Minibinder design against chemotaxis protein CheW

This site on the chemotaxis protein CheW posed a problem of mixed chemistry. Nonpolar side chains on strands and a short stretch of helix lay beside loops rich in proline, glycine and serine, with charged residues scattered among them. A binder had to cover greasy surface while accommodating the polar groups around it. Every structure and outcome described here was computed, and no binding was measured.

Target sequence: MAQALTALLAGGDDRQVISFEVAGQEFCLDVGSVRELRGFTEPTPMPDSPPYVTGVINLRGTVMPVIDLRARLGFAGLDAAARPVIVVIESGDDCAGLMVDAVCDTYTVAPEDVTPPPGFSEYSGDGLVSAVIKAGDKMIILLSADTLLPQGLAAAA

Starting binder sequence: SRYRRQIREFLRESGFSRREFRRLFRLAENPEGDRAELLRLLRRLSPKAFIMFIVIFYHYLMFENQ

Structure prediction before any mutation:
């Protein structure tokens, strides 16, 4: 109760993000969008899927698509990570596994360290980039879980 | 410098000329100016090229003010 009231009166909260690497660049997602992290599980191929969807996996009875985030961001043709990680994301009732090169860290980020992209975040890059985050001497790109989730695949399931 | 290599890689990926990159950069610095032209240039970028531009632009903004 006291902590919740204090946060309300402060008018803003730090956010927590989990960062990961794709093609040498660090990205992140809000921790609230991440259900779990797990090691790579070979997806079962799915016909008529976008090329960045490698297939589906079954996690404890939940079937979800696996998105090759390298391919989704246009880095196809780069060397794949030797031991990719699956970041299980959700938005509403939809889930997907994101295949990334490596998971890095969890950060608590103050609002002043979060900058929207130039003018048109919802437009450029298919709306994939939500913000840019300053973390010490490095920059981390915040992705939108909602935009990453494949709407057609969720409807087909 | 680091920026020079990154810009060269961006030009190769995007197909932009150096003039187009400078135009995009200046428009991004002042988006209240010619918003339509900014959007036109951004729409030409693949997701990869857009991310490459974001890295260059925000690294400049966040760390050049020293």
């Amino acid at each position: 109760m006291a902590q919740a009231l204090t946060a309300l009166l402060a008018g803003g909260d730090d956010r927590q993000v989990i960062s990961f690497e794709v093609a040498g660049q660090e990205f992140c997602l809000d921790v609230g969008s991440v259900r779990e992290l797990r090691g790579f599980t070979e997806p079962t191929p799915m016909p008529d899927s976008p090329p960045y969807v490698t297939g589906v996996i079954n996690l404890r009875g939940t079937v979800m698509p696996v998105i090759d985030l390298r391919a989704r961001l246009g880095f196809a043709g780069l060397d794949a990570a030797a031991r990719p990680v699956i970041v299980v994301i959700e938005s509403g009732d939809d889930c997907a596994g994101l295949m990334v090169d490596a998971v890095c860290d969890t950060y608590t980020v103050a609002p002043e360290d979060v900058t929207p992209p130039p003018g048109f975040s919802e437009y450029s890059g298919d709306g994939l980039v939500s913000a840019v985050i300053k973390a010490g001497d490095k920059m981390i790109i915040l992705l939108s879980a909602d935009t990453l989730l494949p709407q057609g695949l969720a409807a087909a399931a | 410098s680091r920026y020079r290599r990154q810009i060269r890689e961006f030009l190769r990926e995007s197909g932009f000329s150096r003039r187009e990159f400078r135009r995009l950069f200046r428009l991004a610095e002042n988006p209240e100016g010619d918003r339509a032209e900014l959007l036109r240039l951004l729409r030409r970028l693949s997701p990869k090229a857009f991310i490459m531009f974001i890295v260059i632009f925000y690294h400049y903004l966040m760390f050049e003010n020293q």

The starting design, a 66-residue minibinder, met the target mainly through its fourth helix. Each trial was compared with the parent, meaning the best design up to that point. Below, mutated residues belong to the binder, and the residues they touch belong to the target.

Trial 1 made I54→T in the fourth helix, where isoleucine had packed against the target's P118 and I141. The ranking was essentially unchanged, and the parent stayed. Threonine kept P118 but no longer reached I141, which suggested that this contact contributed little in the starting design.

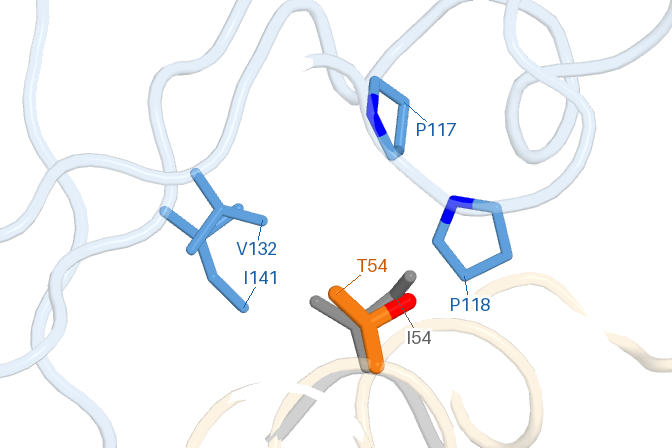
I54→T near target P117, P118, V132 and I141, with the old side chain gray, the new one orange and target residues blue. Each close-up shows one of several predicted models, with close polar atoms joined by dashes; the text follows the consensus of the predictions, so the two can differ.

Trial 2 combined K48→I + F50→W. The lysine had rested on G74 and F75, with a backbone hydrogen bond to L73, and the phenylalanine lay against S124, G125 and V129. The pair was expected to hurt and was dropped. No reliable complex emerged, so neither the branched isoleucine nor the bulky tryptophan could be singled out.

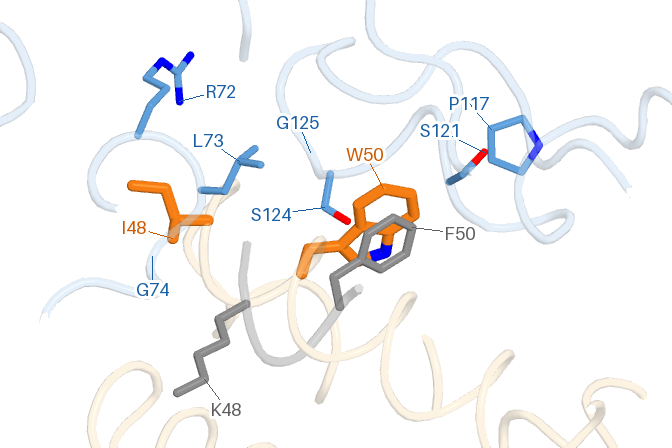
K48→I + F50→W near target L73, G74, S124 and G125.

Trial 3 tested M62→F near the end of the fourth helix, where methionine touched V132 and K134. The result was a large predicted gain, and this variant became the parent. Phenylalanine kept both neighbors and added M139, although the binder's I54 slipped off P118. A broad, rigid ring probably covered the nonpolar strand surface, including the hydrocarbon stem of K134, better than a flexible chain had.

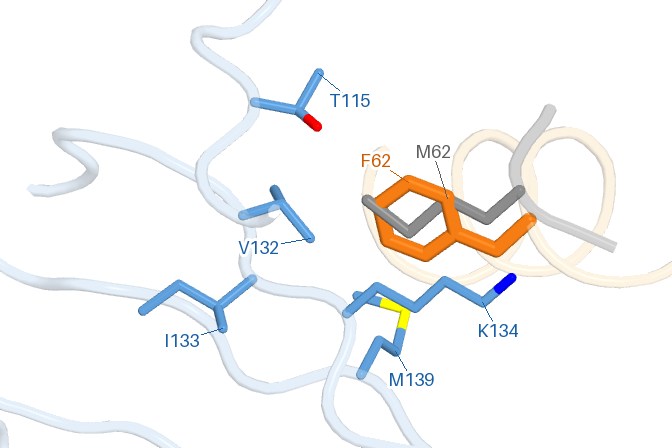
M62→F among target V132, K134 and M139.

Trial 4 paired R35→G + F62→Y. R35, in the third helix, formed a salt bridge with E122, while F62 sat on V132, K134 and M139. The variant ranked lower and was set aside. Glycine made no lasting contact, whereas tyrosine kept the packing and added hydrogen bonds to T115 and the V132 backbone. These bonds may not have repaid the cost of taking a hydroxyl out of water, but the missing salt bridge or glycine's poor fit in a helix could also have been responsible.

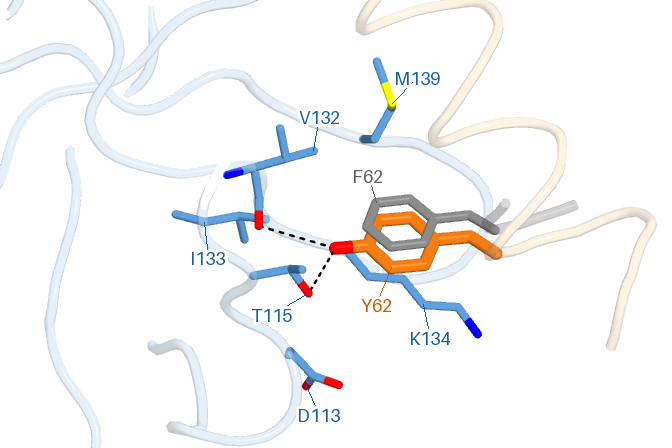
F62→Y near target T115, V132, K134 and M139.

Trial 5 introduced F50→H, replacing a ring that in this parent contacted Y123 and V129. It was predicted to weaken binding and was not kept. Histidine touched Y123 and hydrogen-bonded to it, but lost V129. The smaller, more polar ring seemed to give up more in nonpolar coverage than the bond returned.

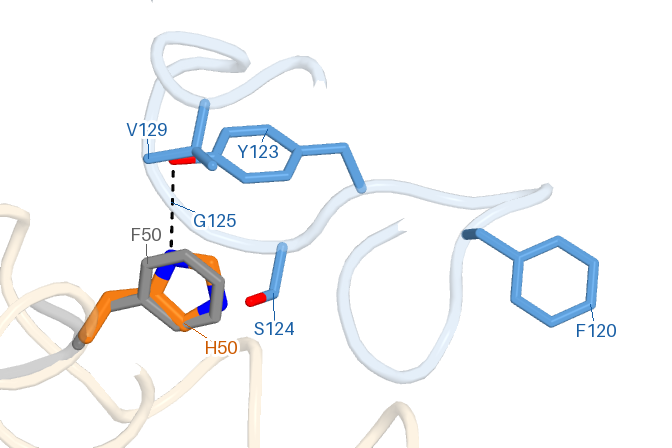
F50→H near target Y123, S124, G125 and V129.

Trial 6 made L42→V + K48→F. L42, in the third helix, leaned on Y123, and K48 lay along L73, G74 and F75. The design ranked far lower and was discarded. Valine met F120 and S124 instead, and phenylalanine stayed on G74 and F75 without the backbone bond to L73. The salt bridge from binder R35 to target E122 also vanished, suggesting that the third helix and the target loop had shifted unfavorably against each other.

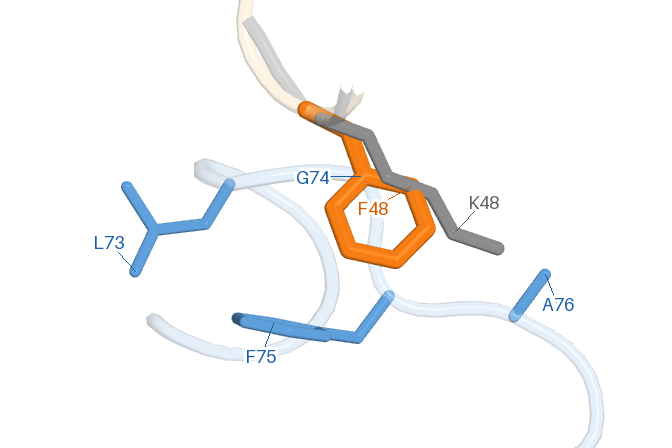
K48→F beside target L73, G74 and F75.

Trial 7 tried P47→R + Y58→V. P47, at the start of the fourth helix, touched L128. Y58 spread across T115, P117, P118, V132 and M139 and hydrogen-bonded to the P116 backbone. A large predicted loss left the parent in place. The binder had no dependable placement, perhaps because valine was too short for the tyrosine's space or because arginine brought charge to a leucine contact.

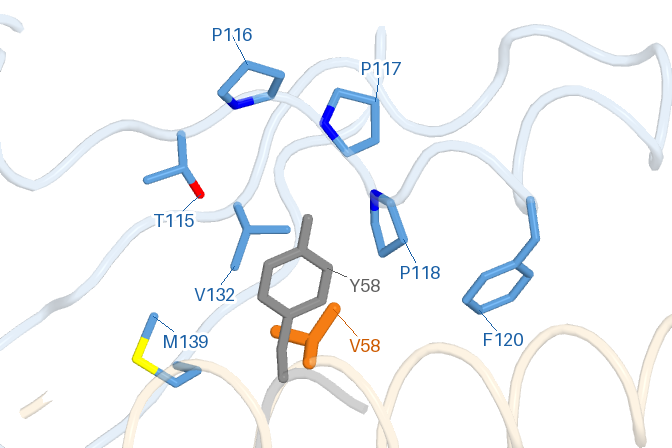
Y58→V near target T115, P116, P117, P118 and V132.

Trial 8 joined A28→V + K48→E. A28, in the second helix, only grazed P118, while K48 held its place by L73, G74 and F75. These mutations were expected to hurt substantially and went no further. Valine reached F120, and glutamate touched L73 and G74 but lost F75 and the backbone bond. Lysine's longer hydrocarbon stem or positive charge may have suited this edge better, though the valine's share was unknown.

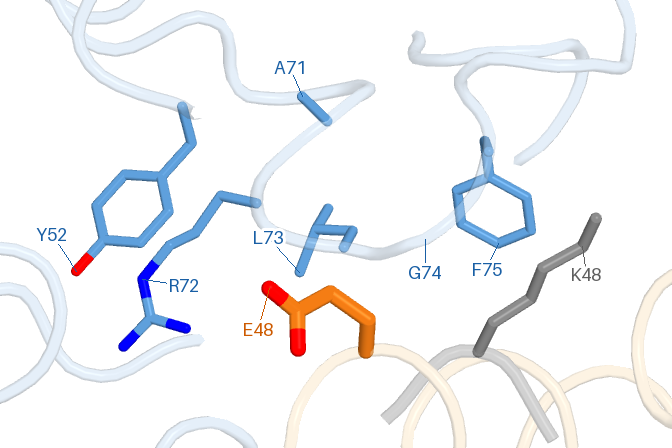
K48→E near target R72, L73, G74 and F75.

Trial 9 combined R43→I + F63→T. R43, in the third helix, lay on Y123, and F63, at the far end of the fourth, covered K134, D137 and K138. The ranking fell sharply, so the parent remained. Isoleucine still touched Y123, but threonine had no stable partner, and the binder's F62 came off V132. Losing the ring at 63 plausibly loosened that whole end of the helix.

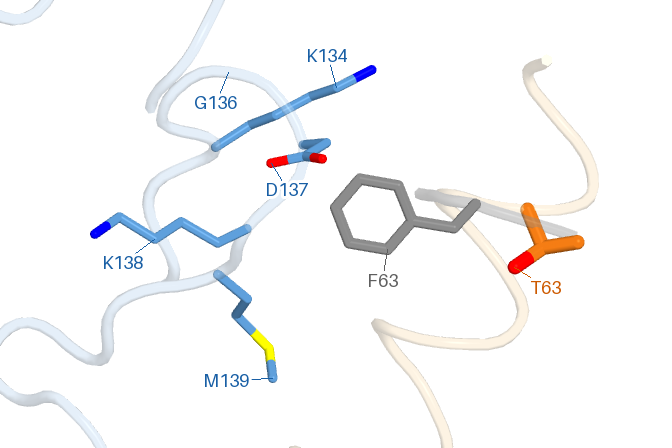
F63→T near target K134, D137 and K138.

Trial 10 made R43→E + Y58→P, changing the arginine on Y123 and the tyrosine between the target's prolines and V132. Binding was predicted to weaken greatly, and the variant was dropped. Its bound position was uncertain. Proline lacks the amide hydrogen needed in the middle of a helix, and glutamate placed negative charge near E122, so either could have contributed.

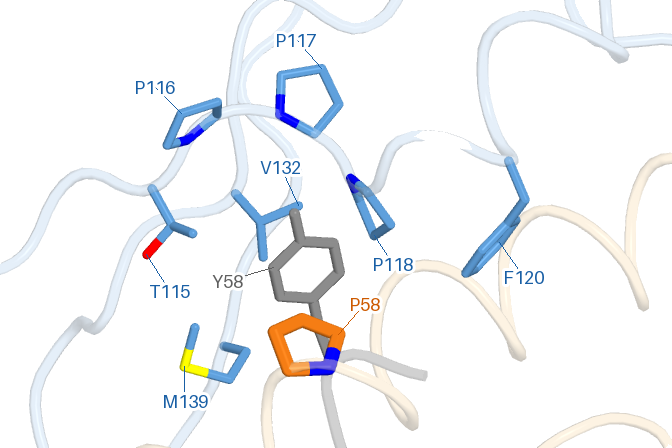
Y58→P near target P116, P117, P118 and V132.

Trial 11 tested L45→K + F63→V. L45, in the loop before the fourth helix, made a backbone hydrogen bond with Y123, and F63 rested on K134, D137 and K138. This pair ranked far below the parent, which was retained. Without a trustworthy complex, the cause stayed open, although valine would have offered much less surface than the ring.

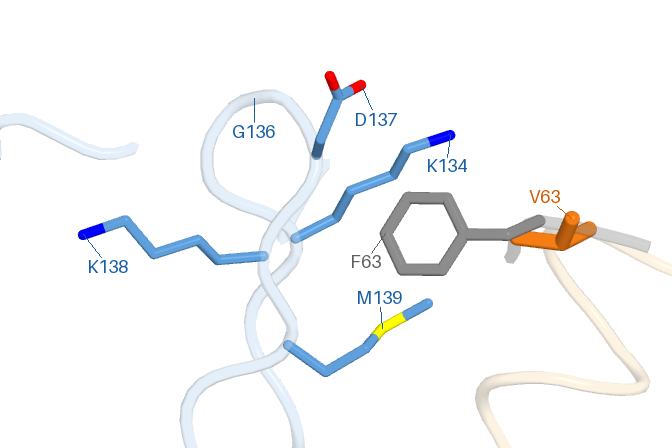
F63→V near target K134, D137 and K138.

Trial 12 introduced L38→Y at a third-helix position that just brushed P118 and G119. The prediction was neutral, and the mutation was not carried forward. Tyrosine packed against both residues and hydrogen-bonded to their backbone. The added contacts brought no evident benefit, possibly because they replaced equally good bonds to water.

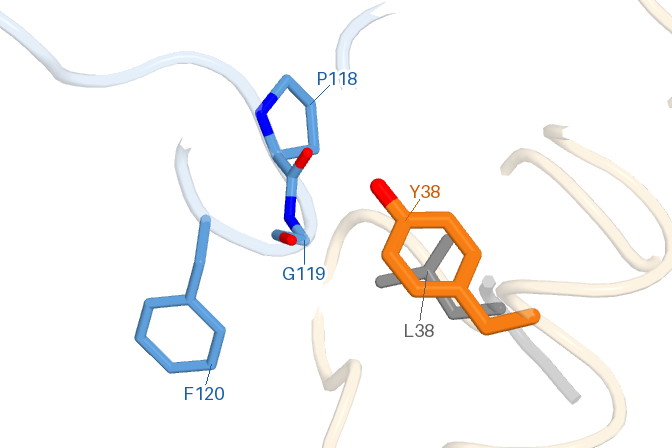
L38→Y beside target P118, G119 and F120.

Trial 13 paired F50→Y + Y58→M. F50 contacted Y123 and V129, while Y58 bridged the P116 to P118 stretch and T115, V132 and M139. Together they were predicted to strengthen binding, giving a new parent. Y50 hydrogen-bonded to the P118 backbone and added S124 and G125 to its neighbors. M58 kept T115, V132 and M139 but released the prolines, and the binder's L42 and F53 now reached P118. The slimmer methionine may have let the loop settle against the new hydroxyl, but neither mutation was tested alone.

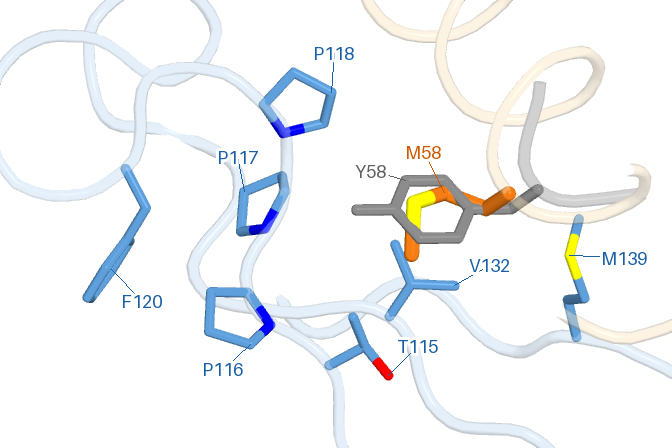
Y58→M near target T115, P118, V132 and M139.

Trial 14 made M58→Y + F62→Y, altering two residues that both touched T115, V132 and M139, with F62 also on K134. The outcome was a large predicted loss, and the parent stood. Y58 recovered its proline contacts, Y62 again bonded to T115 and the V132 backbone, and binder F53 left P118. Both variants carrying Y62 had ranked lower, hinting that a hydroxyl was unwelcome there, though Y58 might also have crowded the loop now held by binder Y50.

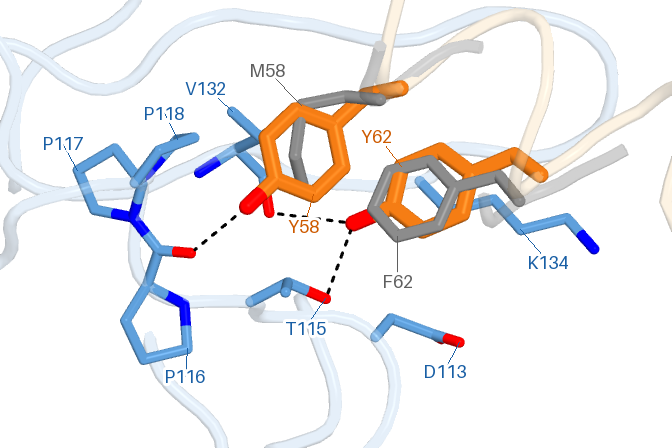
M58→Y + F62→Y near target T115, P116, P118, V132 and K134.

Trial 15 tested F63→Q, at a ring then lying on K134 and D137. This single mutation was expected to hurt badly and was rejected. Glutamine formed no persistent contact, and binder V55 lost M139. Despite the charges nearby, the position appeared to need a broad nonpolar face against the side-chain stems, in keeping with the threonine and valine variants.

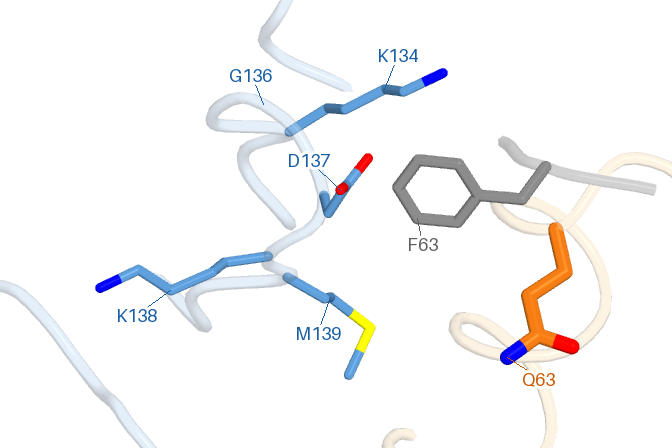
F63→Q near target K134, D137 and K138.

Trial 16 combined I51→T + F63→R. I51 nestled against the target's F27 and L73, and F63 lay on K134 and D137. The variant ranked much lower and was not adopted. No convincing complex was predicted. Threonine would have brought a hydroxyl into a greasy patch, and arginine could have been repelled by the target's lysines.

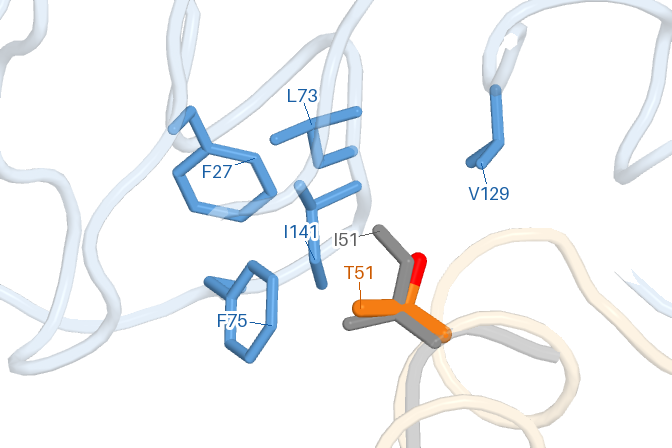
I51→T near target F27, L73 and F75, with the variant laid onto the parent's pose.

Trial 17 tried R35→F + Y50→Q. R35 paired with E122 and hydrogen-bonded to the F120 backbone, while Y50 bonded to P118 and packed on Y123, S124, G125 and V129. Predicted binding dropped steeply, so the parent was kept. The binder could not be placed with confidence, plausibly because a salt bridge and an aromatic ring had been removed from the same target loop.

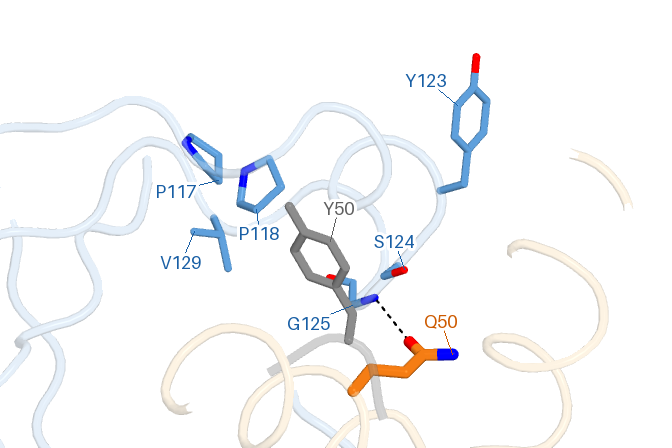
Y50→Q near target P118, Y123, S124, G125 and V129.

Trial 18 made L39→I + P47→L. In this parent, L39 in the third helix touched E122, and P47 touched L73. The pair was expected to help and became the parent. Isoleucine added G119 and Y123, leucine added G125 and L128, and binder R43 gained a hydrogen bond to the E122 backbone. Fuller packing on both sides of the loop was the likely reason, although the credit could not be divided.

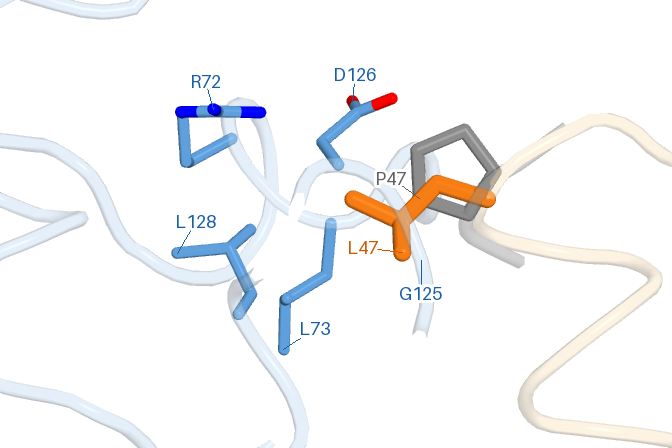
P47→L among target L73, G125 and L128.

Trial 19 joined Y50→F + F53→M. Both fourth-helix residues engaged P118, Y50 through its hydrogen bond and F53 through packing, and Y50 also covered Y123 to G125 and V129. The design ranked far lower and was discarded. F50 now lay on F120, S121, S124 and G125, M53 met F120, and binder I39 lost G119 and E122. With both links to P118 gone, the loop apparently rearranged.

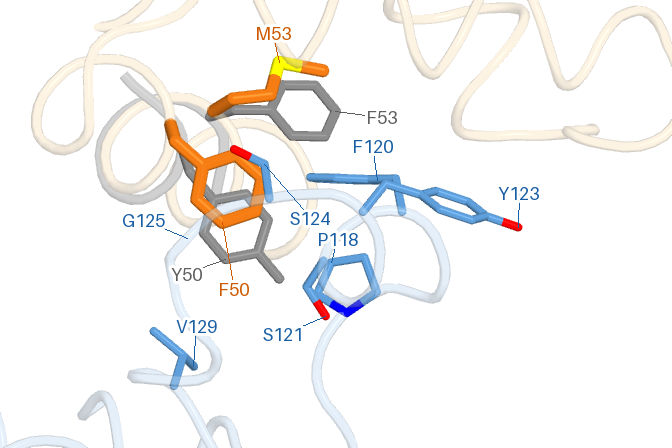
Y50→F + F53→M near target P118, F120, S121, S124 and G125.

The best design overall came from trial 18 and carried L39→I + P47→L + F50→Y + Y58→M + M62→F. It ranked far above the start, and its interface was predicted with confidence.

Final binder sequence: SRYRRQIREFLRESGFSRREFRRLFRLAENPEGDRAELIRLLRRLSLKAYIMFIVIFMHYLFFENQ

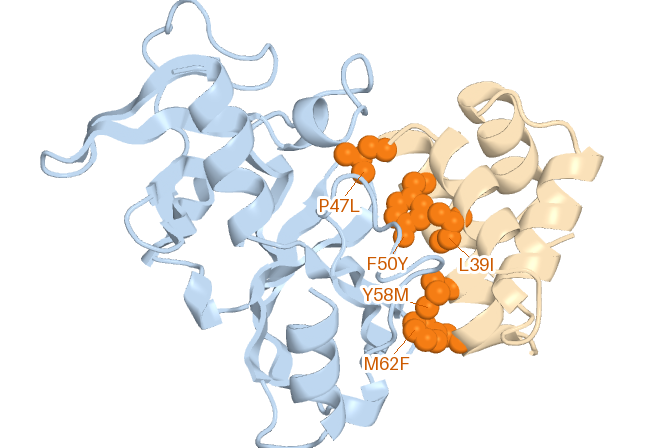
The final complex, with the target pale blue, the binder pale orange and side chains that differ from the start as orange spheres.

The predictions favored a largely nonpolar fourth helix with phenylalanines at binder positions 62 and 63, the first over target V132 and M139 and the second along K134, D137 and K138. These had the clearest support from single mutations. Position 50 favored a six-membered aromatic ring, best as a tyrosine bonded to the P118 backbone and accompanied by methionine at 58. On weaker evidence from paired mutations, the predictions favored binder L47 and I51 against the patch around target L73, K48 beside G74 and F75, F53 on P118, and R35 and I39 at the loop around E122.

They argued against small or polar residues at 63, histidine at 50 and, less certainly, tyrosine at 62 or valine and proline at 58. New hydrogen bonds alone were no guarantee of a predicted gain, particularly when they came at the expense of nonpolar packing.